# Substitutions in a minibinder against an IrrE N-terminal-like domain

The target was an IrrE N-terminal-like domain-containing protein.

Target sequence: MNHITKPKIRIDCMTAVVYVDGRDTGIKGIYNKPANVVFVDAYLNDIDKKKVTYHEMGHINHTETDYKYHRERCELQADRNMIHHLLKEELSHWDNIEDFNYVHFMEKYELTSLADESMVIEEFYNLAKII

Starting binder: QKLKPFILEIEIEASPEQIRRMIERAKKGLEKIDPESTSRRDRFMRELLEAFIKVLEKILKEAEN

In silico complex, binder last:
Amino acid sequence: MNHITKPKIRIDCMTAVVYVDGRDTGIKGIYNKPANVVFVDAYLNDIDKKKVTYHEMGHINHTETDYKYHRERCELQADRNMIHHLLKEELSHWDNIEDFNYVHFMEKYELTSLADESMVIEEFYNLAKII
Amino acid sequence: QKLKPFILEIEIEASPEQIRRMIERAKKGLEKIDPESTSRRDRFMRELLEAFIKVLEKILKEAEN
């Protein structure tokens, strides 16, 4: 069963997100800066599609030089972009921000590292100004 | 020989002018890929960009009519 939808044209967006058959490539997502396009494996589950899309969009401001010489930094910045946007979406679901639980958030999105936790806490502070 | 669809879905919000710019940029992206490369990653990216350009050209044609 294939799920091809018609392309739509809307005004107000410069970056395309394109879903492709990326199975067997070892690549879940990739940003091409010259073309300003994110390619995402269409066969990922919904959570992984979202994570990969926001991660790859985090590379928009990285140059080839940045990536060549500072790859780990670029990847951490892309992860921070992912965390920022996932948190923004999750916080929009709460009428009372006090009910938000960042540990549950990290479990839902399978964020397991100490670096992930540090970024989640920092981004939550920035979005909610709790402290 | 491969005749099955490569691009399954595209999500884009862009004017015809923005789409022309995206096509131009995608063509420049193709020019940056070493034509002699045997890398699977470079071949895959070339295929992605070529398919992307074809879809954008189709969208542009429909929007202009």
């Amino acid at each position: 069963m294939n799920h091809i939808t018609k392309p739509k044209i809307r005004i107000d967006c410069m970056t395309a997100v394109v879903y492709v058959d990326g199975r067997d490539t070892g690549i879940k997502g990739i940003y091409n800066k010259p073309a300003n396009v994110v390619f995402v494996d269409a066969y990922l589950n919904d959570i992984d599609k979202k994570k990969v899309t926001y991660h790859e969009m985090g590379h928009i401001n990285h140059t080839e030089t940045d990536y060549k010489y500072h790859r780990e930094r670029c990847e951490l910045q892309a992860d921070r972009n992912m965390i920022h946007h996932l948190l923004k979406e999750e916080l929009s679901h709460w009428d009372n921000i006090e009910d938000f639980n960042y540990v549950h958030f990290m479990e839902k999105y399978e964020l397991t590292s100490l670096a992930d936790e540090s970024m989640v806490i920092e981004e939550f502070y920035n979005l909610a100004k709790i402290i | 020989q491969k005749l099955k669809p490569f691009i399954l879905e595209i999500e884009i919000e862009a004017s015809p002018e923005q789409i022309r710019r995206m096509i131009e940029r995608a063509k420049k992206g193709l020019e940056k890929i070493d034509p002699e490369s045997t890398s699977r990653r470079d071949r895959f990216m070339r295929e992605l960009l070529e398919a992307f350009i074809k879809v954008l050209e189709k969208i542009l044609k429909e929007a202009e009519n």

All structures and effects on binding here came from a computer model's assessment of the interface, and none was measured.

## The binder's strand and nearby positions

Trial 1 combined L8I and I59M. Compared with the starting design, this binder showed a predicted gain in affinity. Strand residue 8 kept its backbone hydrogen bond to target Y19 and its packing against D21, A42 and Y43, but let go of V20. In helix 2, I59 had rested on target P7, whereas methionine only grazed target I9. Isoleucine's preference for strands may have helped, but neither substitution was tested alone. The pair became the incumbent.

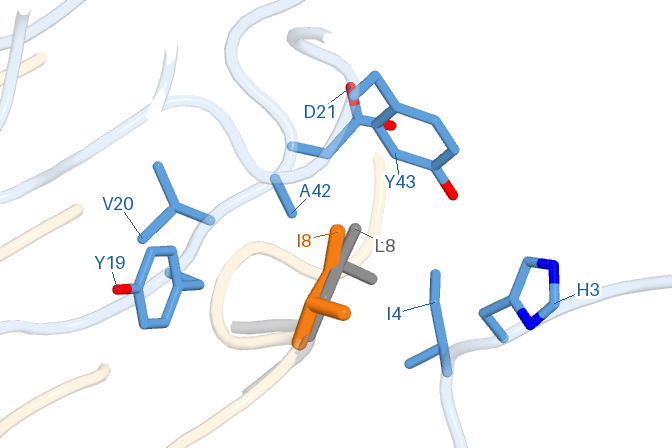
L8I beside target Y19, V20, D21, A42 and Y43, with the old side chain gray, the new one orange and target residues blue. Here and below, any dashes link polar atoms that lie close in one sampled model; the description keeps to bonds found in a majority of the models.

Trial 2 paired E9F with Q18W, which did essentially nothing to predicted binding. F9 kept the strand's pairing with target Y19 and added V20, A42 and Y43. In helix 1, W18 met target I9, where glutamine had skimmed M14. The binder also moved, and its R25 traded hydrogen bonds to the target's K33 and P34 backbone for one to A35. Gains and losses may have cancelled, and the incumbent stayed.

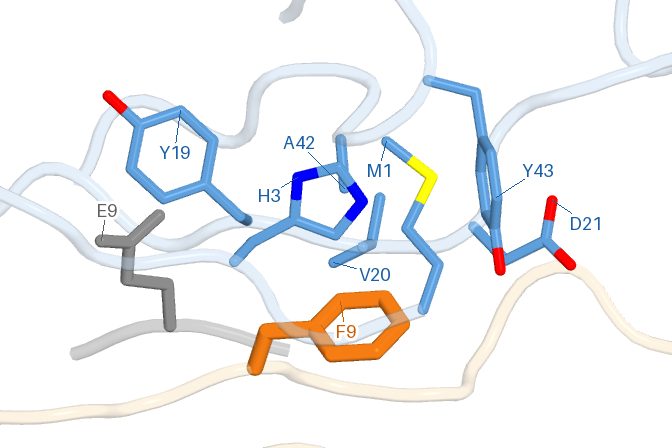
E9F with target Y19, V20, A42 and Y43.

In trial 3, the R41M variant was expected to keep the incumbent's affinity. This helix 2 arginine had brushed target I27 and I30. Methionine settled against both, and binder K4 gained a hydrogen bond to target Y43. Despite the reasonable hydrophobic match, there was no computed benefit, and R41 remained.

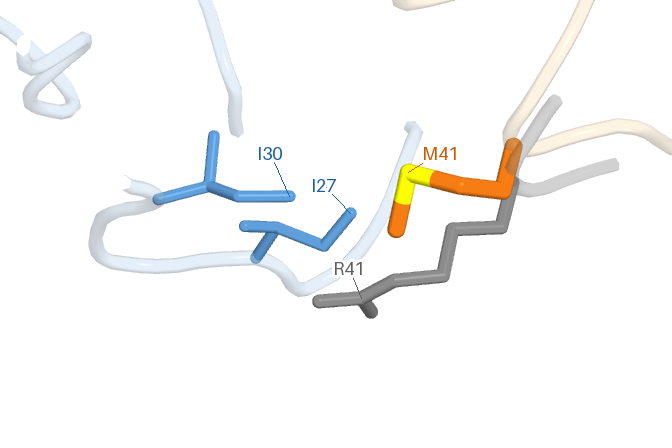
R41M beside target I27 and I30.

Trial 4's substitution, I10V, seemed to do nothing in the model. Both of these branched, strand-friendly residues lay against target V18, so isoleucine's extra carbon appeared dispensable. The incumbent kept I10.

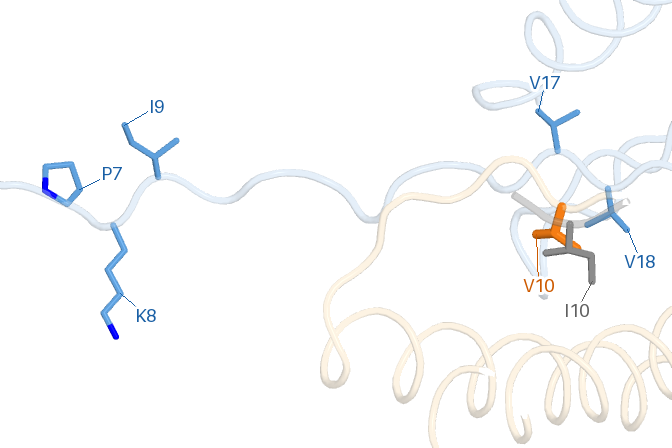
I10V with target P7, I9, V17 and V18.

When trial 5 introduced E9W and R25K, the modelled complex was no different in strength. W9 retained the pairing with target Y19 and reached P7. In helix 1, K25 still touched target A35 but lacked arginine's contact with N36 and its hydrogen bonds to the K33 and P34 backbone. Either those bonds mattered little or tryptophan compensated. Neither substitution was kept.

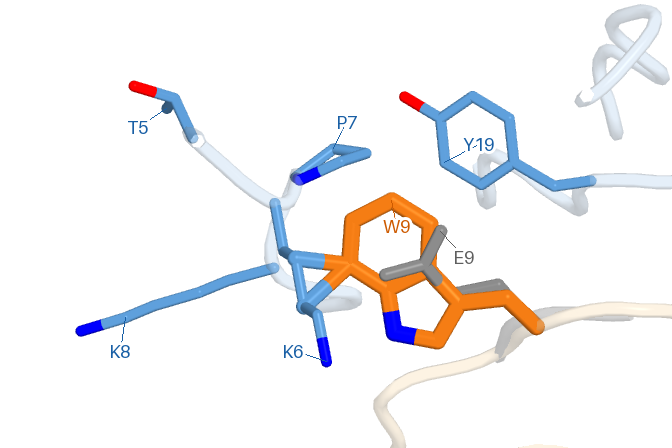
E9W near target K6, P7 and Y19.

## Helix 1 and the loop after the strand

Trial 6 tested R21M. Against the incumbent, this binder showed no change in predicted affinity. Neither side chain at this helix 1 position held a consistent contact with the target. Binder R25 again lost its hydrogen bonds to target K33 and P34, which suggested they were not essential. R21 stayed.

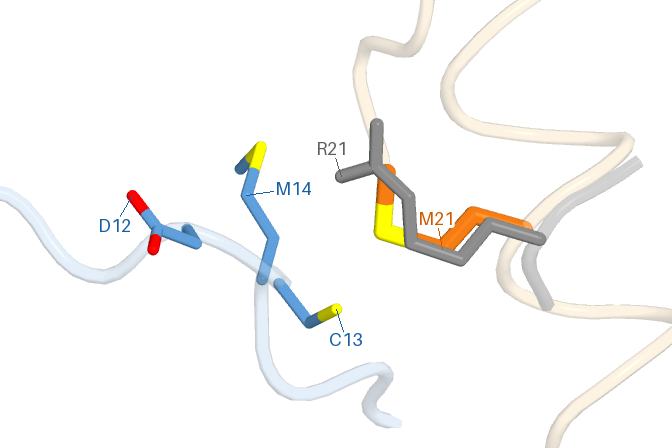
R21M and target D12, C13 and M14.

Trial 7 made Q18F, which reduced predicted binding. Phenylalanine pressed against target M14, which glutamine had hardly reached, while binder R25 lost its links to target K33 and N36. Similar losses had been tolerated before, as had tryptophan here alongside E9F, so the contacts did not explain the drop. Q18 was retained.

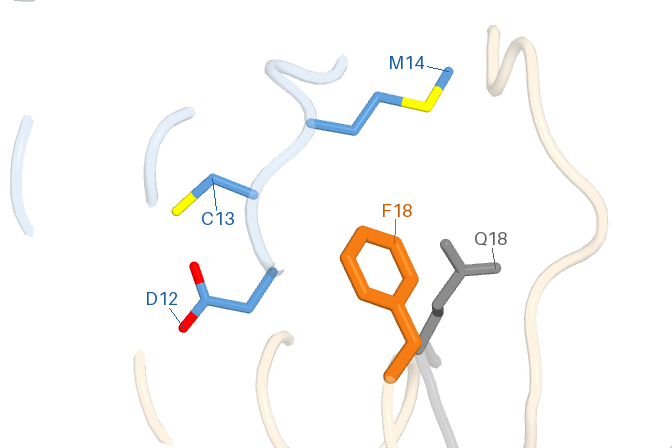
Q18F beside target D12, C13 and M14.

In trial 8, the I12Q variant was predicted to gain affinity. In the loop after the binder's strand, isoleucine had only grazed target I9, whereas glutamine lay against M14. A flexible, polar side chain may have suited this edge of the interface, and in later models it hydrogen-bonded to the target's backbone. I12Q joined the incumbent.

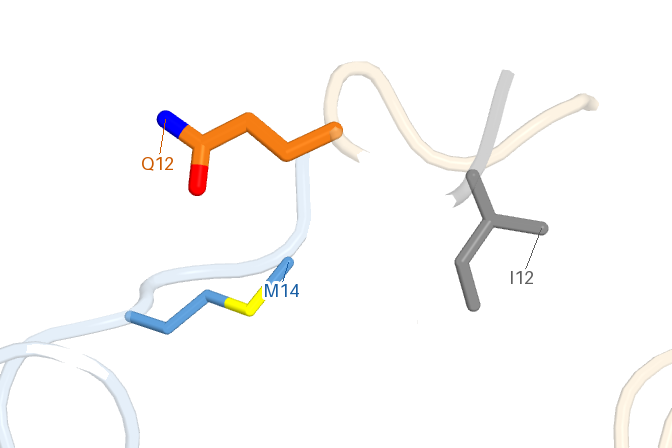
I12Q near target M14, with the old binder laid onto the new pose.

Trial 9's substitution, A26M, seemed to hurt predicted binding badly. This helix 1 alanine had made only light contact with target A35, and with methionine the model could not place the binder reliably. The position probably had little room to spare, either against the target or within the binder's fold. A26 stayed.

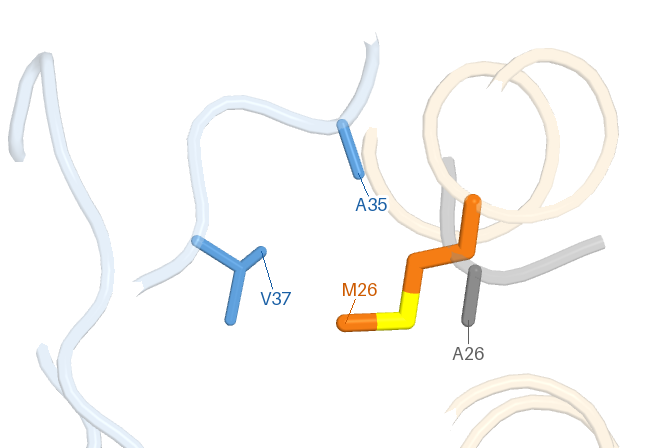
A26M with target A35 and V37.

When trial 10 introduced F6K, E11K, Q12I and R21E, the complex was predicted to be about as tight as before. Binder K6 formed a backbone hydrogen bond with target D21, which phenylalanine had only brushed. K11 gave up glutamate's hydrogen bond to target Y19 but paired with the V17 backbone. I12 met target A16 in place of M14, and residue 21 stayed marginal beside target D12. Extra strand pairing may have offset the loss of glutamine. The set was not adopted.

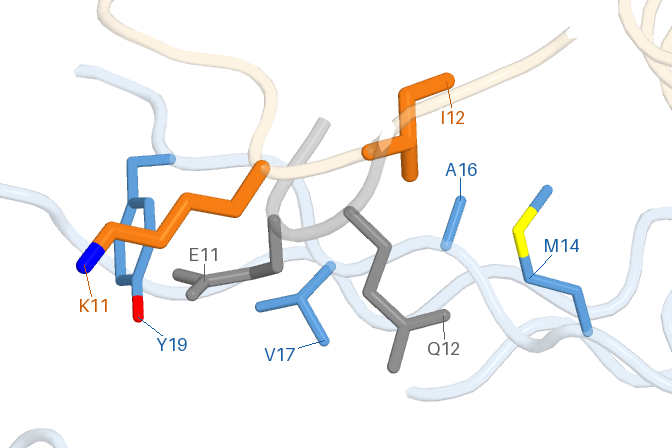
Q12I and E11K with target M14, A16, V17 and Y19.

## Helix 2 and the strand's flanks

Trial 11 tested M45W. Relative to the incumbent, this binder showed a large loss of predicted affinity. Tryptophan in helix 2 touched the same target residues as methionine, I30, N32 and F39, while binder I8 lost target V20. The rigid ring plausibly fitted poorly where a flexible chain could adapt, disturbing the strand too. M45 was kept.

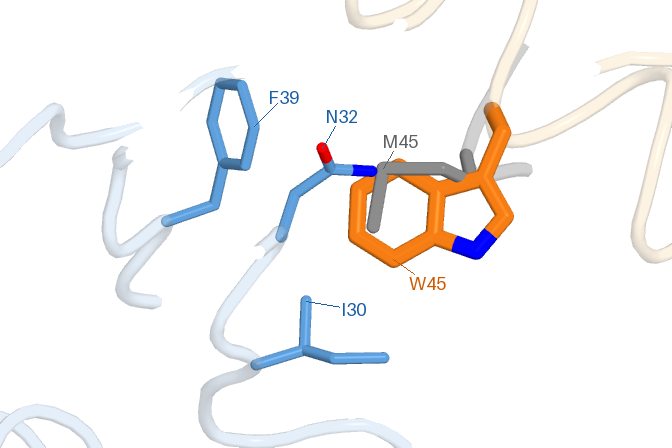
M45W against target I30, N32 and F39.

Trial 12 made A26I, which sharply reduced predicted binding. As with methionine, alanine's light touch on target A35 gave way to a complex with no dependable arrangement. Two differently shaped hydrophobic residues behaving alike pointed to size as the problem. Alanine remained.

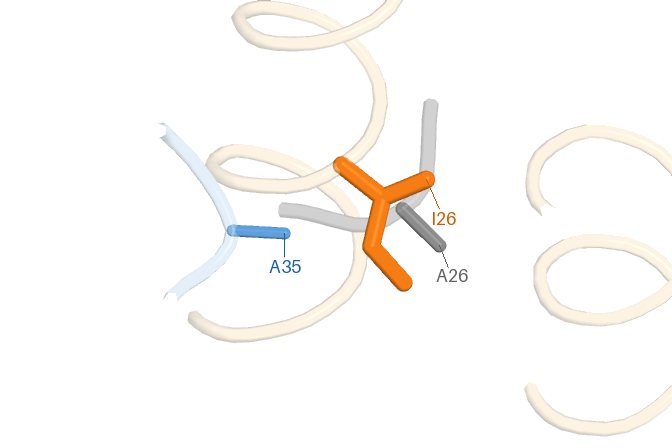
A26I beside target A35.

In trial 13, the E11L variant was expected to gain affinity. Glutamate had lain across target V17 and Y19, hydrogen-bonding to the tyrosine. Leucine gave up that bond, kept the packing and paired with the V17 backbone. Nearby, binder E9 gained a salt bridge to target K6, and binder Q12 a hydrogen bond to the target's T15 backbone. A nonpolar side chain probably suited the valine and aromatic ring, helping the loop settle. E11L was carried forward.

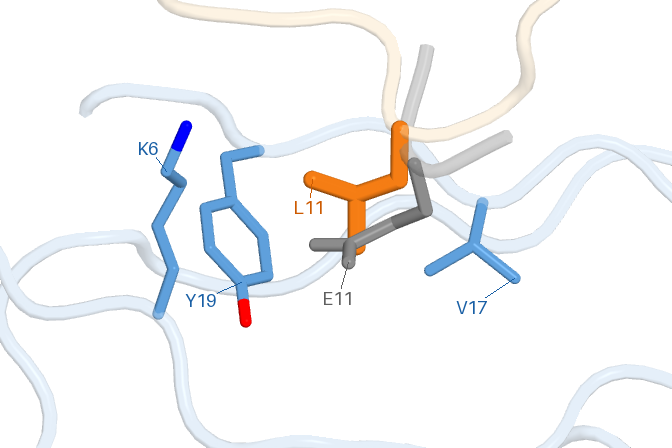
E11L with target K6, V17 and Y19, with the old binder laid onto the new pose.

Trial 14 combined I7L, L11W, Q12G and F52L, which together seemed to hurt greatly in the model. L7 left target V18, W11 lost its hold on target V17 and Y19, and G12 made no lasting contact. In helix 2, L52 kept target V37 but lost V18 and F39. The binder shifted, and its backbone bonds to target Y19 and D21 disappeared as well. The strand had apparently come unzipped, though no single substitution could be blamed. All were dropped.

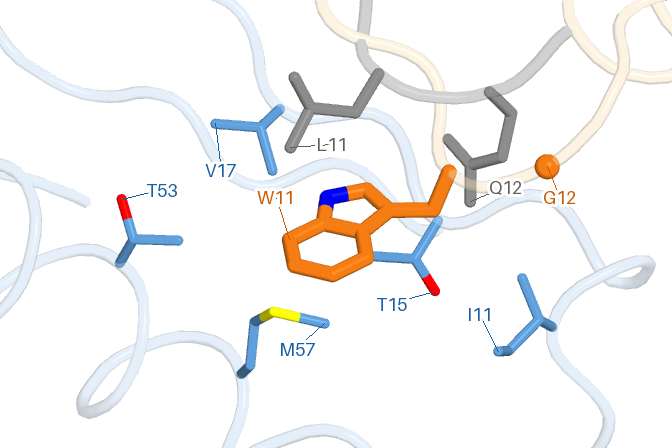
L11W and Q12G near target I11, T15 and V17, with the old binder laid onto the new pose.

When trial 15 introduced F6K, F44Y, L48A and F52Y, the modelled complex was tighter. Residue 6 kept its backbone bond to target D21. In helix 2, Y44 added target I30 to T25 and I27, A48 kept F39 but released V20, and Y52 preserved phenylalanine's contacts with V18, V37 and F39. Binder L3 and P5 now reached target T25 and V20, respectively, while binder I8 gained packing against Y19 and lost Y43. The smaller residue 48 may have allowed this repacking, but no variant isolated it. All four entered the incumbent.

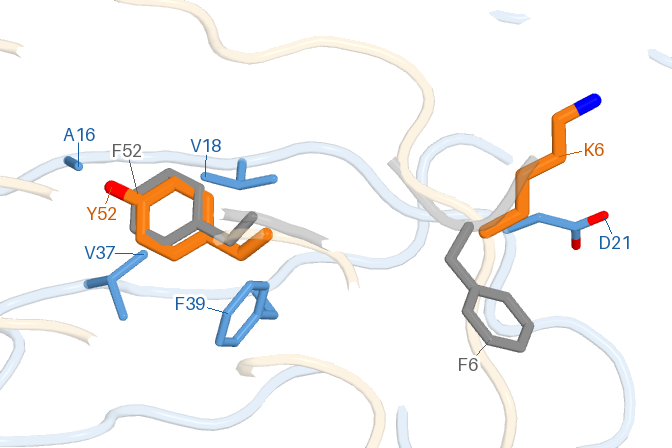
F52Y and F6K with target V18, D21, V37 and F39.

## The rim and the helical face

Trial 16 paired K28E with K32R. Compared with the incumbent, this binder showed no predicted change in affinity. Both helix 1 positions faced target P34, with E28 making fuller contact than lysine had and R32 retaining the existing one. Proline offers no charged partner, which may explain the indifference. Both lysines stayed.

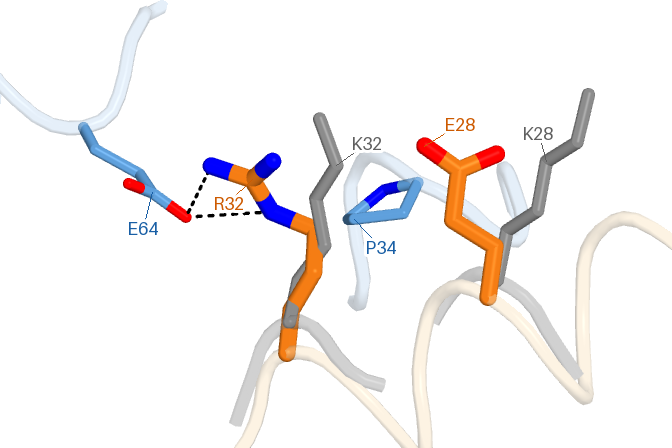
K32R and K28E with target P34 and E64.

Trial 17 made L3F and R40M, with essentially no effect on computed binding. Near the binder's N-terminus, phenylalanine rested on target T25 as leucine had. In helix 2, methionine could not reproduce arginine's hydrogen bond to the T25 backbone, while binder R25 regained its bond to target K33. This rim seemed tolerant, and the incumbent stood.

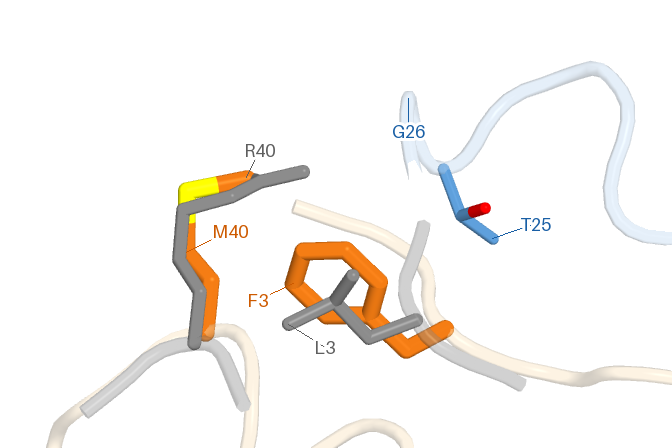
R40M and L3F beside target T25 and G26.

In trial 18, the variant with L11R, A26L, R40W and L49F was predicted to lose much of its affinity. The old residues had touched target V17 and Y19, A35, T25, and F39, respectively, but the new complex was too uncertain for contacts to be assigned. Given the earlier results at binder position 26, A26L was the leading suspect, although the others could have contributed. None was kept.

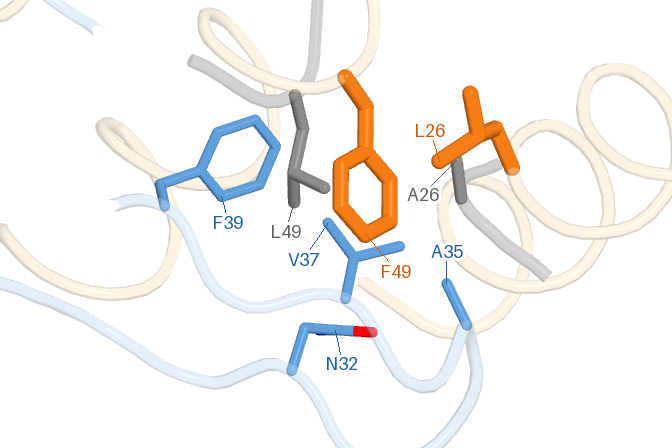
L49F and A26L with target N32, A35, V37 and F39.

Trial 19 combined L11E, Q12I, R40M and Y44W, which seemed to hurt predicted binding. E11 restored the hydrogen bond to target Y19, but I12 and M40 lost their predecessors' bonds to the target backbone. W44 spread onto target V20 and F39, while binder P5, I8 and E9 lost target V20, D21 and K6, respectively. Undoing two earlier favorable substitutions probably accounted for some of the decline. The incumbent was unchanged.

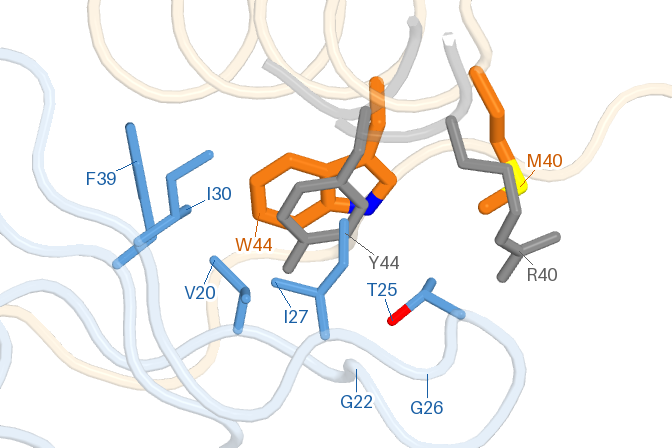
Y44W and R40M with target V20, T25, I27, I30 and F39.

## What this target wants from a binder

The best design was the trial 15 binder, carrying F6K, L8I, E11L, I12Q, F44Y, L48A, F52Y and I59M. It was predicted to bind far better than the starting design, with a confidently modelled interface.

Final binder: QKLKPKIIEILQEASPEQIRRMIERAKKGLEKIDPESTSRRDRYMREALEAYIKVLEKMLKEAEN

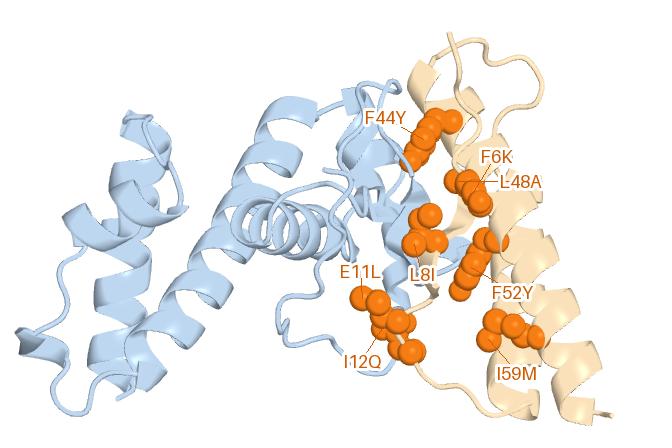
The whole final complex, with the target pale blue, the binder pale orange and side chains that differ from the start as orange spheres.

The predictions favored a binder strand and adjoining loop whose backbone paired with target V17, Y19 and D21. Isoleucines at binder positions 7, 8 and 10 supplied hydrophobic packing, with valine also acceptable at 10. The clearest individual preferences were leucine at 11, over target V17 and Y19, and glutamine at 12, within hydrogen-bonding reach of the target's backbone.

They also favored a helix 2 that covered target V18, I27, I30, V37 and F39, using flexible methionine at binder position 45, leucine at 49, and tyrosines at 44 and 52 alongside alanine at 48. The tyrosines and alanine were supported only as a group with F6K.

Extra bulk at binder positions 9 and 41 or altered charge at 21 and 28 brought no predicted gain in the variants tried. The predictions argued against phenylalanine at binder position 18, and most strongly against tryptophan at 45, enlarging the alanine at 26, and combinations that broke the strand pairing.